Nanobody changes at a helix-and-loop site on dethiobiotin synthetase BioD

The target is BioD, the ATP-dependent dethiobiotin synthetase of Enterobacterales, an enzyme of biotin synthesis; the sequence shown may be one domain of it. The binder is a nanobody. All structures and all effects on binding described here are computed, not measured in an experiment.

Target sequence: MFKRFFITGTDTAVGKTVVSRALLQALAAEGKSVAGYKPVAKGSKETPDGLRNKDALILQSVSTLALPYDAVNPIALSEDESSVAHSSPINYGLLTDGLQRLSGQVDHVVVEGTGGWRSLMNDLRPLSEWVVQEQLPVLMVVGIQEGCINHALLTAQAIANDGLPLIGWVAKPH
Starting nanobody: QVQLQESGGGLVQAGGSLRLSCAASGSIEDYWGVGWYRQAPGKQREFVAISLFNFVLYAGSVKGRFTISRDNAKNTVYLQMNSLEPEDTAVYYCNVEDDDDDYWGQGTQVTVSA

Computed backbone of the complex, before any changes:
């Protein structure tokens, strides 16, 4: 199993977090230490402790360490921030530092994307640019909907064209 | 939403086999994950197996001995447990999950005697 790898989807809300949780749980059940990492989260909600993302909370809960939220999800965007382009670029150094810290503490890090491979963050850049910088192997989750085969083929070609290994895919039939 | 009912547990000697069943009140094809977990006395619930459509994942301690399978017509998931060991003694829970929710059965006891 790769030390660190990236979970992408063919679209938003296609099952990435179910797959990420299952992989973390299976690796932990093999006696490995593991952490989930959601570098950028969209649609985060206000809580007394700050912005929180549901997917990141799930990843936190199935990590084999007690991790603070910010270690799992350094950039939490609210729904308003997620829907409107901003002038401030995402600080890739912050994302890389977080991944490096987790990698030093566990056997495996499962990195979960936001949206699809080319979904733009609030800075109008796809998070895939950071994934390419980090050279992460990619697992693709395919959401079942009309056109999902087309979406999966386009996504797979984009990953290959970016020079990253597509190490597998998980699909829900229908 | 969906209700899950496990059956097939019981007492078995080491080296024996059991097949657990999990009957769902509705279509389990609507959920991403269908799986099995177990909890031994005084321990935390641990992962056993999950079916993610084109993937099946197993805990390392059960690989090669346990097989998850399903009957789509009956909305039923199975766990075939072979070469049972006393360390497999636990309450076994069926689980279905998607992005928003997960659902659990009440559990079935498996006891493996030396």
């Amino acid at each position: 199993m790769f030390k660190r790898f990236f979970i992408t989807g063919t679209d938003t809300a296609v099952g990435k977090t179910v797959v990420s949780r299952a992989l973390l749980q299976a690796l932990a059940a093999e006696g490995k230490s593991v952490a989930g990492y959601k570098p950028v989260a969209k649609g985060s909600k206000e809580t007394p402790d700050g912005l929180r993302n549901k997917d990141a909370l799930i990843l936190q809960s199935v990590s084999t360490l007690a991790l603070p939220y910010d270690a799992v999800n350094p950039i939490a965007l609210s729904e308003d921030e997620s829907s409107v382009a901003h002038s401030s670029p995402i600080n890739y150094g912050l994302l890389t530092d977080g991944l490096q810290r987790l990698s030093g503490q566990v056997d495996h890090v499962v990195v979960e994307g936001t949206g699809g491979w080319r979904s733009l963050m609030n800075d109008l850049r796809p998070l895939s640019e950071w994934v390419v910088q980090e050279q992460l192997p990619v697992l693709m989750v395919v959401g079942i909907q009309e056109g999902c085969i087309n979406h999966a083929l386009l996504t797979a070609q984009a990953i290959a064209n970016d020079g990253l290994p597509l190490i597998g895919w998980v699909a829900k039939p229908h | 939403q969906v209700q899950l009912q496990e059956s097939g547990g019981g007492l078995v000697q080491a080296g024996g086999s059991l097949r657990l069943s999990c009957a769902a009140s509705g279509s389990i094809e609507d959920y991403w994950g269908v799986g099995w977990y177990r909890q031994a006395p005084g321990k935390q619930r641990e992962f056993v197996a999950i079916s993610l459509f084109n993937f099946v994942l197993y805990a390392g301690s059960v690989k090669g001995r346990f097989t998850i399978s399903r009957d789509n017509a009956k909305n039923t998931v199975y766990l075939q447990m072979n070469s049972l060991e006393p360390e497999d003694t636990a309450v076994y829970y069926c689980n279905v999950e998607d992005d928003d929710d997960d659902y659990w059965g009440q559990g079935t006891q498996v006891t493996v005697s030396a």

Residue numbers simply count along each chain as shown. The target site joins a helix, with Val18, Val19, Ala22 and Ala26 as its nonpolar face, to loops around Val14, Gly15 and Trp169 to Pro173. Arg21, Glu30 and Lys54 add charge. The starting nanobody is the first parent, and each variant is compared with the parent of the moment.

1. Problem: In CDR2, Ile50 packs on the target's Ala22, while the side chain of Asn54 hydrogen-bonds to the backbone of Trp169 and Ala171 and packs on Val170. What follows from valine in place of Ile50 and serine in place of Asn54? Solution: The variant ranks worse, and the parent stays. The model gives no reliable placement, so no new contacts can be read. Serine is shorter than asparagine and may reach the loop backbone less well, though the two changes are not separated.

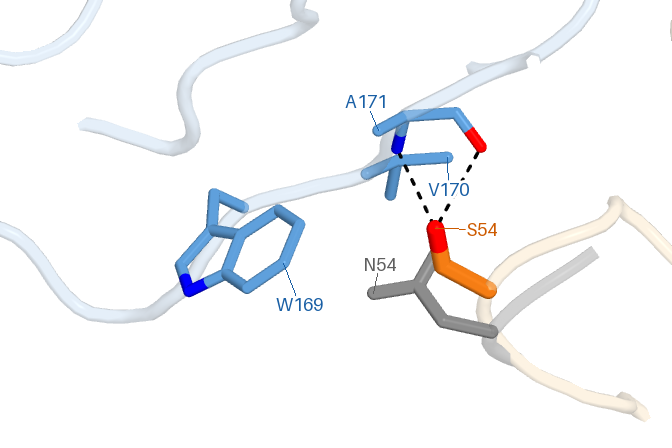
Serine in place of Asn54, near the target's Trp169, Val170 and Ala171, with the old side chain gray, the new one orange and the target's residues blue. Each close-up shows one of several predicted models, with close polar atoms joined by dashes; the discussion ignores those that don't recur across predictions.

2. Problem: In CDR3, Glu97 packs on the target's Val18 and forms a salt bridge with Arg21, which Asp102 also pairs with. What do glutamine in place of Glu97 and glutamate in place of Asp102 do together? Solution: This variant is predicted to bind better and becomes the parent. Gln97 still packs on Val18 but gives up its salt bridge; Glu102 keeps the one to Arg21. Trp32 also gains packing on Val170. The contacts do not clearly explain the gain, and neither change can claim it alone.

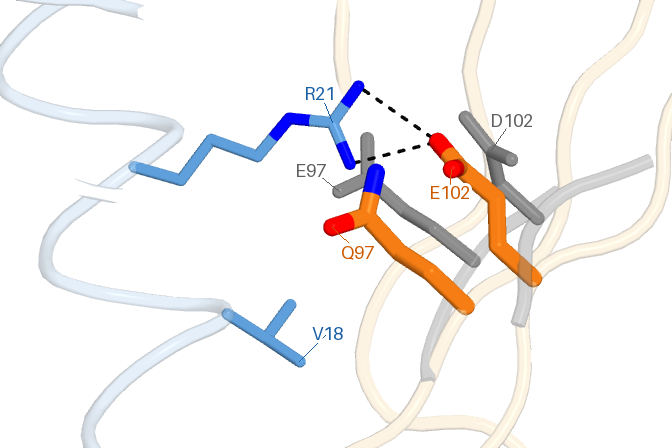
Glutamine in place of Glu97 and glutamate in place of Asp102, with the target's Val18 and Arg21.

3. Problem: The backbone of Glu29 (CDR1) hydrogen-bonds to the target's Lys172. Asn54 bonds to the backbone of Trp169 and Ala171, and Asp99 (CDR3) to that of Val14 and Gly15; the backbone of Asp99 also bonds to Lys54. How does the interface take proline in place of Glu29, isoleucine in place of Asn54 and valine in place of Asp99? Solution: It ranks far worse, so the parent is kept. The predicted complex is too uncertain to show what replaces these contacts. A likely factor is that isoleucine and valine side chains cannot hydrogen-bond to the loops, but the share of each change is unknown.

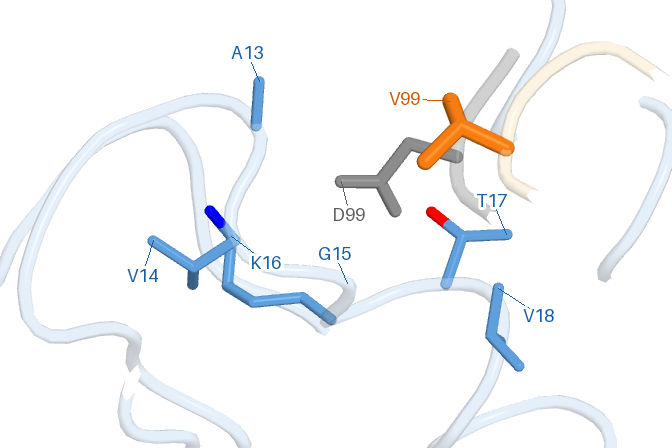
Valine in place of Asp99, with target residues Ala13 to Val18.

4. Problem: Trp32 in CDR1 spreads over the target's Val14, Gly15, Val18, Val141, Val142 and Val170 to Lys172, and its side chain hydrogen-bonds to the backbone of Val14. Ala59, at the end of CDR2, makes only slight contact with Ala29. What if methionine takes the place of Trp32 and tryptophan that of Ala59? Solution: The pair is expected to reduce affinity by a large margin, and the parent remains. No dependable pose emerges. The much larger side chain at position 59 may crowd the helix near Ala29, but the test cannot tell this from the loss of Trp32.

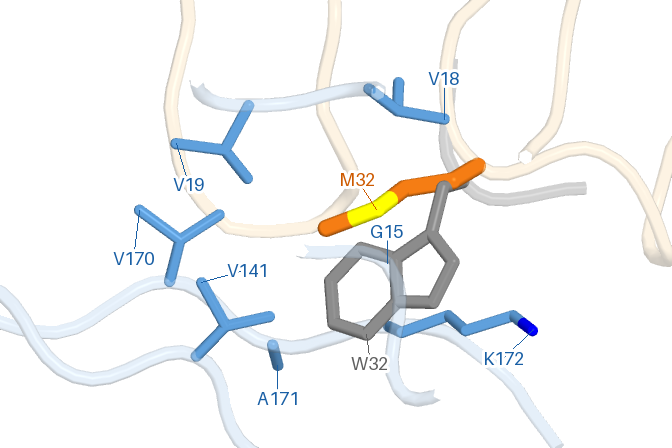
Methionine in place of Trp32, with the target's Gly15, Val18, Val19, Val141 and Val170 to Lys172.

5. Problem: Trp32 holds the same broad contacts, and Gln97 packs on the target's Val18. Can both positions carry tyrosine, in place of Trp32 and in place of Gln97? Solution: The variant is predicted to bind far worse, and the parent is unchanged. Its binding mode is not resolved with any confidence. Tyrosine is bulkier than glutamine and may fit poorly beside Val18, though either change could be responsible.

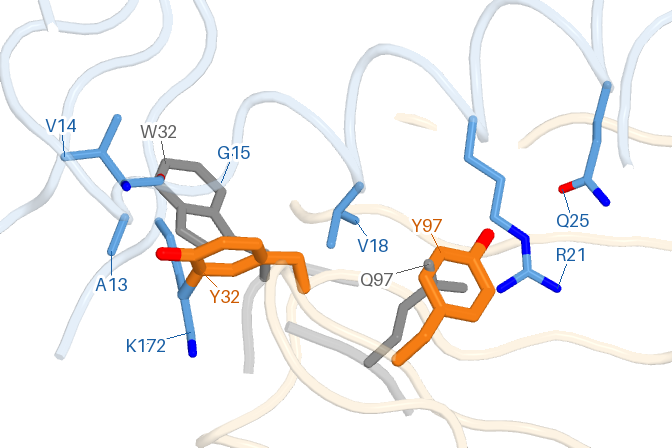
Tyrosine in place of Trp32 and of Gln97, among target residues including Val14, Gly15, Val18, Arg21 and Lys172.

6. Problem: Leu52 in CDR2 packs on the target's Val19 and Ala22, and its neighbor Phe53 packs on Lys172 and Pro173. What happens with lysine in place of Leu52 and serine in place of Phe53? Solution: The variant ranks far worse and is not carried forward. The modelled complex is not trustworthy enough to list contacts. Lysine would bring a charge to a nonpolar patch, a probable cost, but the serine change is not tested apart from it.

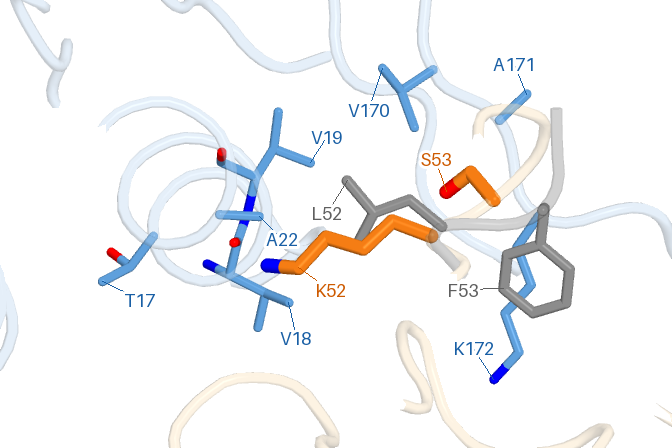
Lysine in place of Leu52 and serine in place of Phe53, laid onto the earlier design's pose, with target residues including Val18, Val19, Ala22 and Lys172.

7. Problem: The backbone of Asp30 in CDR1 hydrogen-bonds to the target's Lys172. Does glutamate in place of Asp30, tested alone, alter anything? Solution: It ranks level with the parent, which therefore stays. The backbone hydrogen bond to Lys172 is still there. That fits a change that keeps the negative charge and leaves the contact to the backbone.

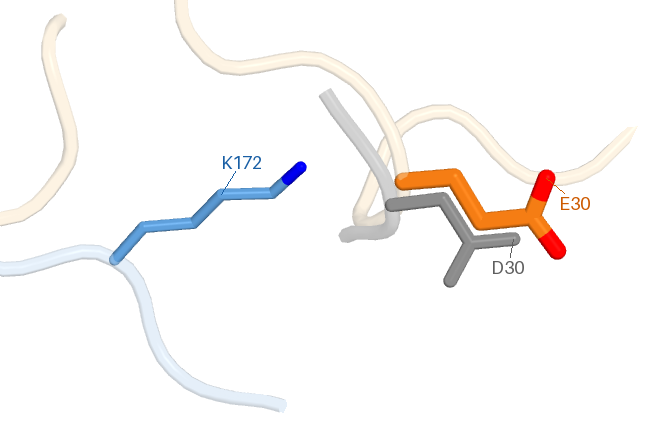
Glutamate in place of Asp30, with the target's Lys172.

8. Problem: Three CDR2 residues line the site: Ile50 on the target's Ala22, Phe53 on Lys172 and Pro173, and Leu57 on Ala22, Leu23 and Ala26. How do threonine in place of Ile50, tyrosine in place of Phe53 and phenylalanine in place of Leu57 fare? Solution: Together they are expected to reduce affinity greatly, so the parent holds. The model does not settle on a pose. Threonine is more polar than isoleucine and may suit Ala22 less, but the three effects remain tangled.

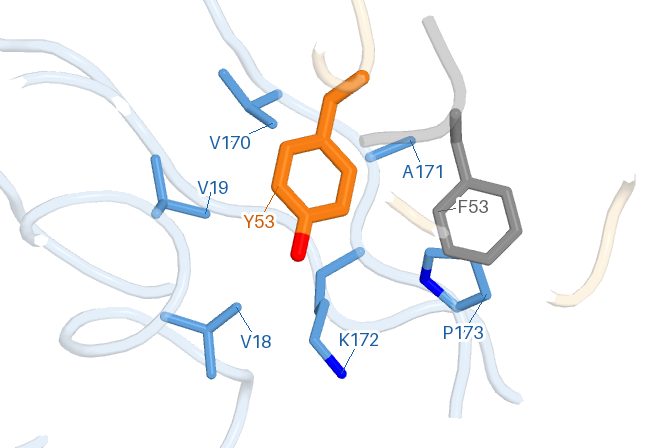
Tyrosine in place of Phe53, with the target's Val18, Val19 and Val170 to Pro173.

9. Problem: Phe55 in CDR2 packs on the target's Val170. What does leucine in place of Phe55 do as a single change? Solution: It ranks far better and becomes the parent, and the effect belongs to this change alone. Leu55 still packs on Val170, while Asp99 loses its hydrogen bond to the backbone of Val14 and its own backbone bond to Lys54. The contact list does not account for the gain; perhaps the smaller nonpolar side chain simply fits better.

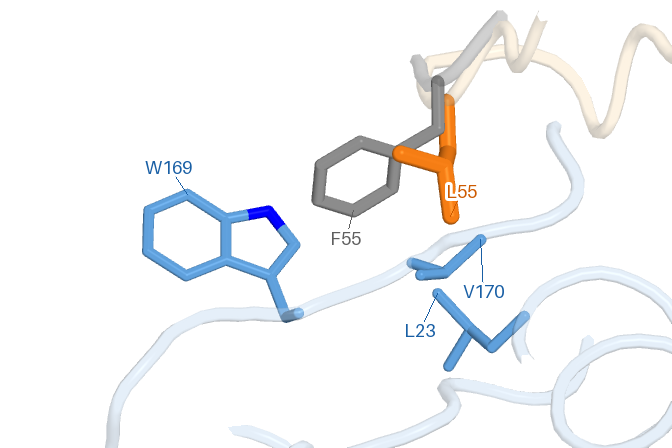
Leucine in place of Phe55, with the target's Leu23, Trp169 and Val170.

10. Problem: Phe53 packs on the target's Lys172 and Pro173, Leu55 packs on Val170, and Asp98 in CDR3 lies at the edge of Val18. What comes of methionine in place of Phe53, isoleucine in place of Leu55 and threonine in place of Asp98? Solution: The variant is predicted to bind far worse, leaving the parent in place. Met53 keeps Pro173 but not Lys172, Ile55 still packs on Val170, and Thr98 makes the same marginal contact. Trp32 loses its hydrogen bond to the backbone of Val14 and its packing on Val14 and Gly15, which may be part of the cost. No single change can be blamed.

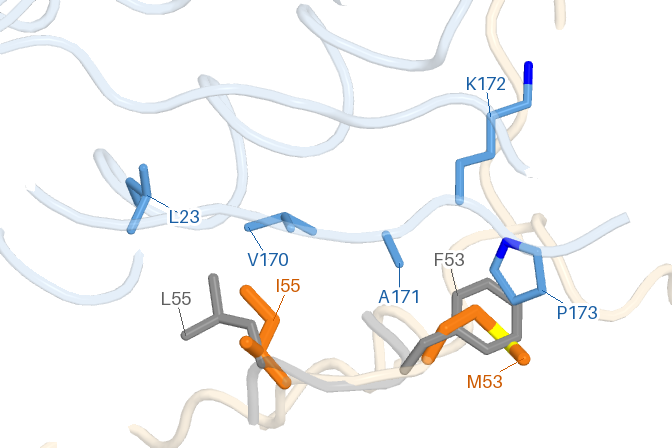
Methionine in place of Phe53 and isoleucine in place of Leu55, with the target's Leu23 and Val170 to Pro173.

11. Problem: Leu55 packs on the target's Val170, Tyr58 grazes Ala26 and Glu30, and Asp100 in CDR3 forms a salt bridge with Lys54. Is there room for phenylalanine in place of Leu55, leucine in place of Tyr58 and tryptophan in place of Asp100? Solution: The variant ranks far worse, and the parent stands. Its pose cannot be relied on. Tryptophan has no charge to pair with Lys54, a plausible loss, though the other two changes may matter as well.

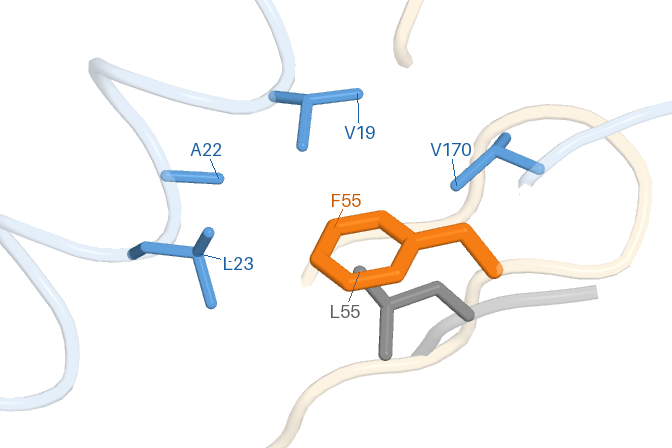
Phenylalanine in place of Leu55, with the target's Val19, Ala22, Leu23 and Val170.

12. Problem: Tyr31 in CDR1 lightly touches the target's Lys172, Gln97 packs on Val18 and Arg21 and hydrogen-bonds to Arg21, and Asp98 sits at the edge of Val18. What is the effect of glutamine in place of Tyr31, glutamate in place of Gln97 and methionine in place of Asp98? Solution: A large loss of affinity is expected, and the parent is retained. The new arrangement is left undefined by the model. Glutamate could pair with Arg21, so charge at position 97 offers no ready explanation, and the contacts do not supply another.

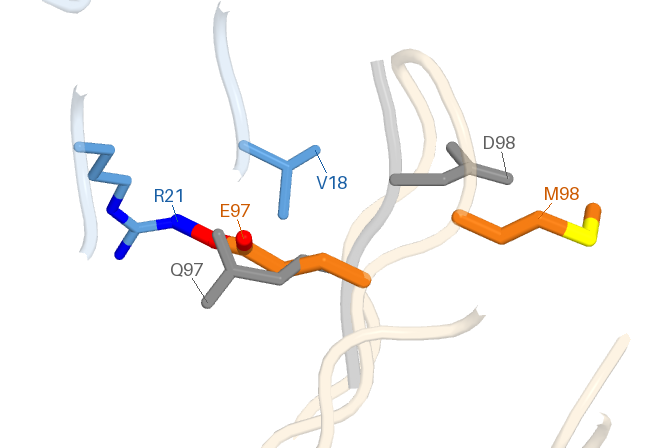
Glutamate in place of Gln97 and methionine in place of Asp98, with the target's Val18 and Arg21.

13. Problem: Trp32 packs across the target's Val14, Gly15, Val18, Val141 and Val170 to Lys172 and hydrogen-bonds to the backbone of Val14. Leu52 packs on Val19 and Ala22, and Phe53 on Lys172 and Pro173. What do methionine in place of Trp32, valine in place of Leu52 and glycine in place of Phe53 do together? Solution: The variant ranks better and becomes the parent. Met32 keeps Val18, Ala171 and Lys172; Val52 packs on Val18 and Val19; Gly53 makes only light contact with the 170 to 173 loop. Asn54 gains a backbone-to-backbone hydrogen bond with Ala171, and Asp99 again bonds to the backbone of Val14. Smaller side chains may let these loops settle closer, but the credit is shared.

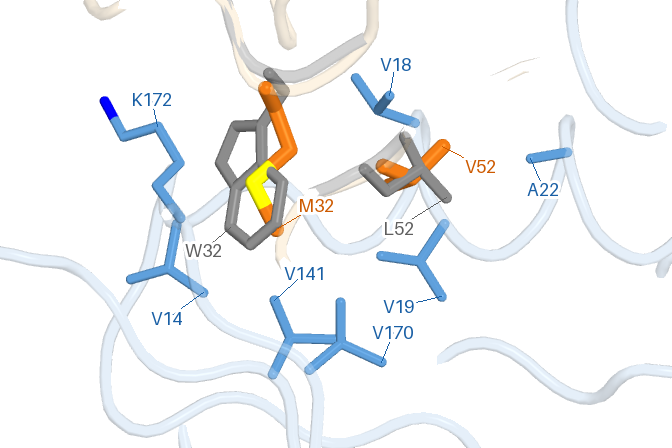
Methionine in place of Trp32 and valine in place of Leu52, with target residues including Val14, Val18, Val19, Ala22 and Lys172.

14. Problem: Gly33 in CDR1 and Asp98 both lie at the margin of the target's Val18, while Asp100 meets Lys54 through a salt bridge and a backbone hydrogen bond. How do serine in place of Gly33, asparagine in place of Asp98 and glutamate in place of Asp100 perform? Solution: They rank worse as a set, so the parent is kept. Glu100 holds the salt bridge but loses the backbone bond, and Asp99 no longer packs on Gly15. Val52 gains Ala22, and Gln97 gains a hydrogen bond to Arg21. Glutamate's extra length may disturb the fit near Lys54, though this is not isolated.

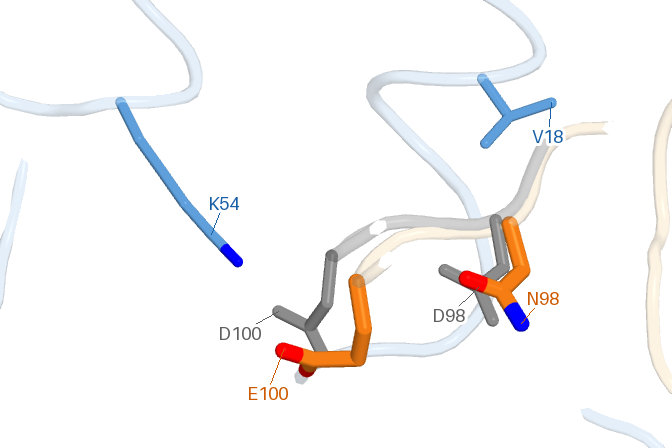
Glutamate in place of Asp100 and asparagine in place of Asp98, with the target's Val18 and Lys54.

15. Problem: Gly53 only skims the target's Val170 to Pro173. Does tyrosine in place of Gly53, on its own, improve on it? Solution: It ranks about equal to the parent, which stays. Tyr53 hydrogen-bonds to the backbone of Val14 and packs on Val141 and Val170 to Lys172; Met32 adds Val14 and Gly15, and Leu55 adds Leu23. Against this, Asn54 loses packing on Trp169, and Asp99 loses both its hydrogen bond to the backbone of Val14 and its packing on Gly15. The gains and losses may roughly cancel.

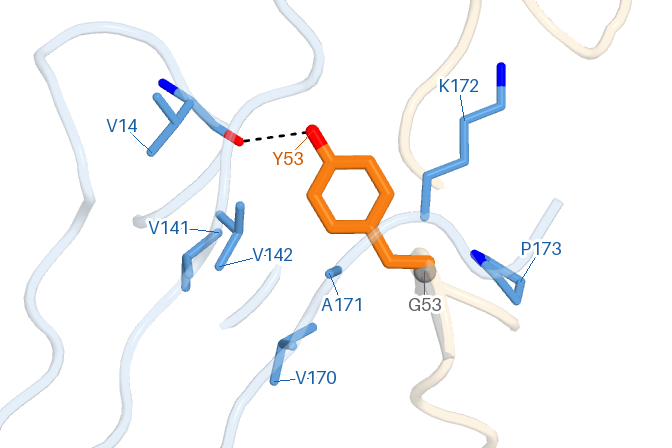
Tyrosine in place of Gly53, with target residues including Val14, Val141 and Val170 to Pro173.

The best design is the parent from variant 13, which ranks far better than the starting nanobody. It carries Met32, Val52, Gly53, Leu55, Gln97 and Glu102.

Final nanobody: QVQLQESGGGLVQAGGSLRLSCAASGSIEDYMGVGWYRQAPGKQREFVAISVGNLVLYAGSVKGRFTISRDNAKNTVYLQMNSLEPEDTAVYYCNVQDDDDEYWGQGTQVTVSA

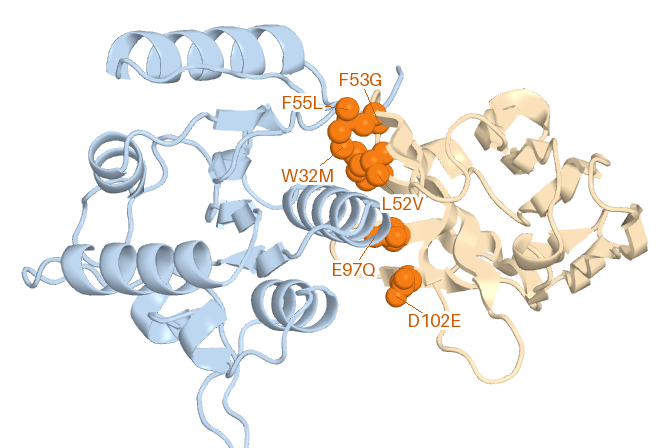
The whole final complex, target pale blue and binder pale orange, with the side chains that differ from the start as orange spheres.

What does this target want from a binder? The predictions favor modest nonpolar side chains in CDR2 against the helix and Val170: Ile50, Val52, Leu57 and above all Leu55, whose benefit over phenylalanine is shown by a single change. Variants with lysine at 52 or threonine at 50 rank far worse, though always with other changes.

The loops call for polar partners. Asn54 and Asp99 reach their backbone, and variants that replace either one rank worse. Asp100 pairs with Lys54, Glu102 with Arg21, and Lys63 with Glu30; losing the acid at 100 or lengthening it appears in poorer variants, again in company.

Positions 32 and 53 depend more on context. Methionine at 32 appears in one variant that ranks far worse and in one that ranks better, while at 53 glycine and tyrosine come out level in the final setting. Gln97 is favored over tyrosine or a return to glutamate, but only in combined tests. The predictions advise against bulk at position 59 and proline at 29, with the same reservation.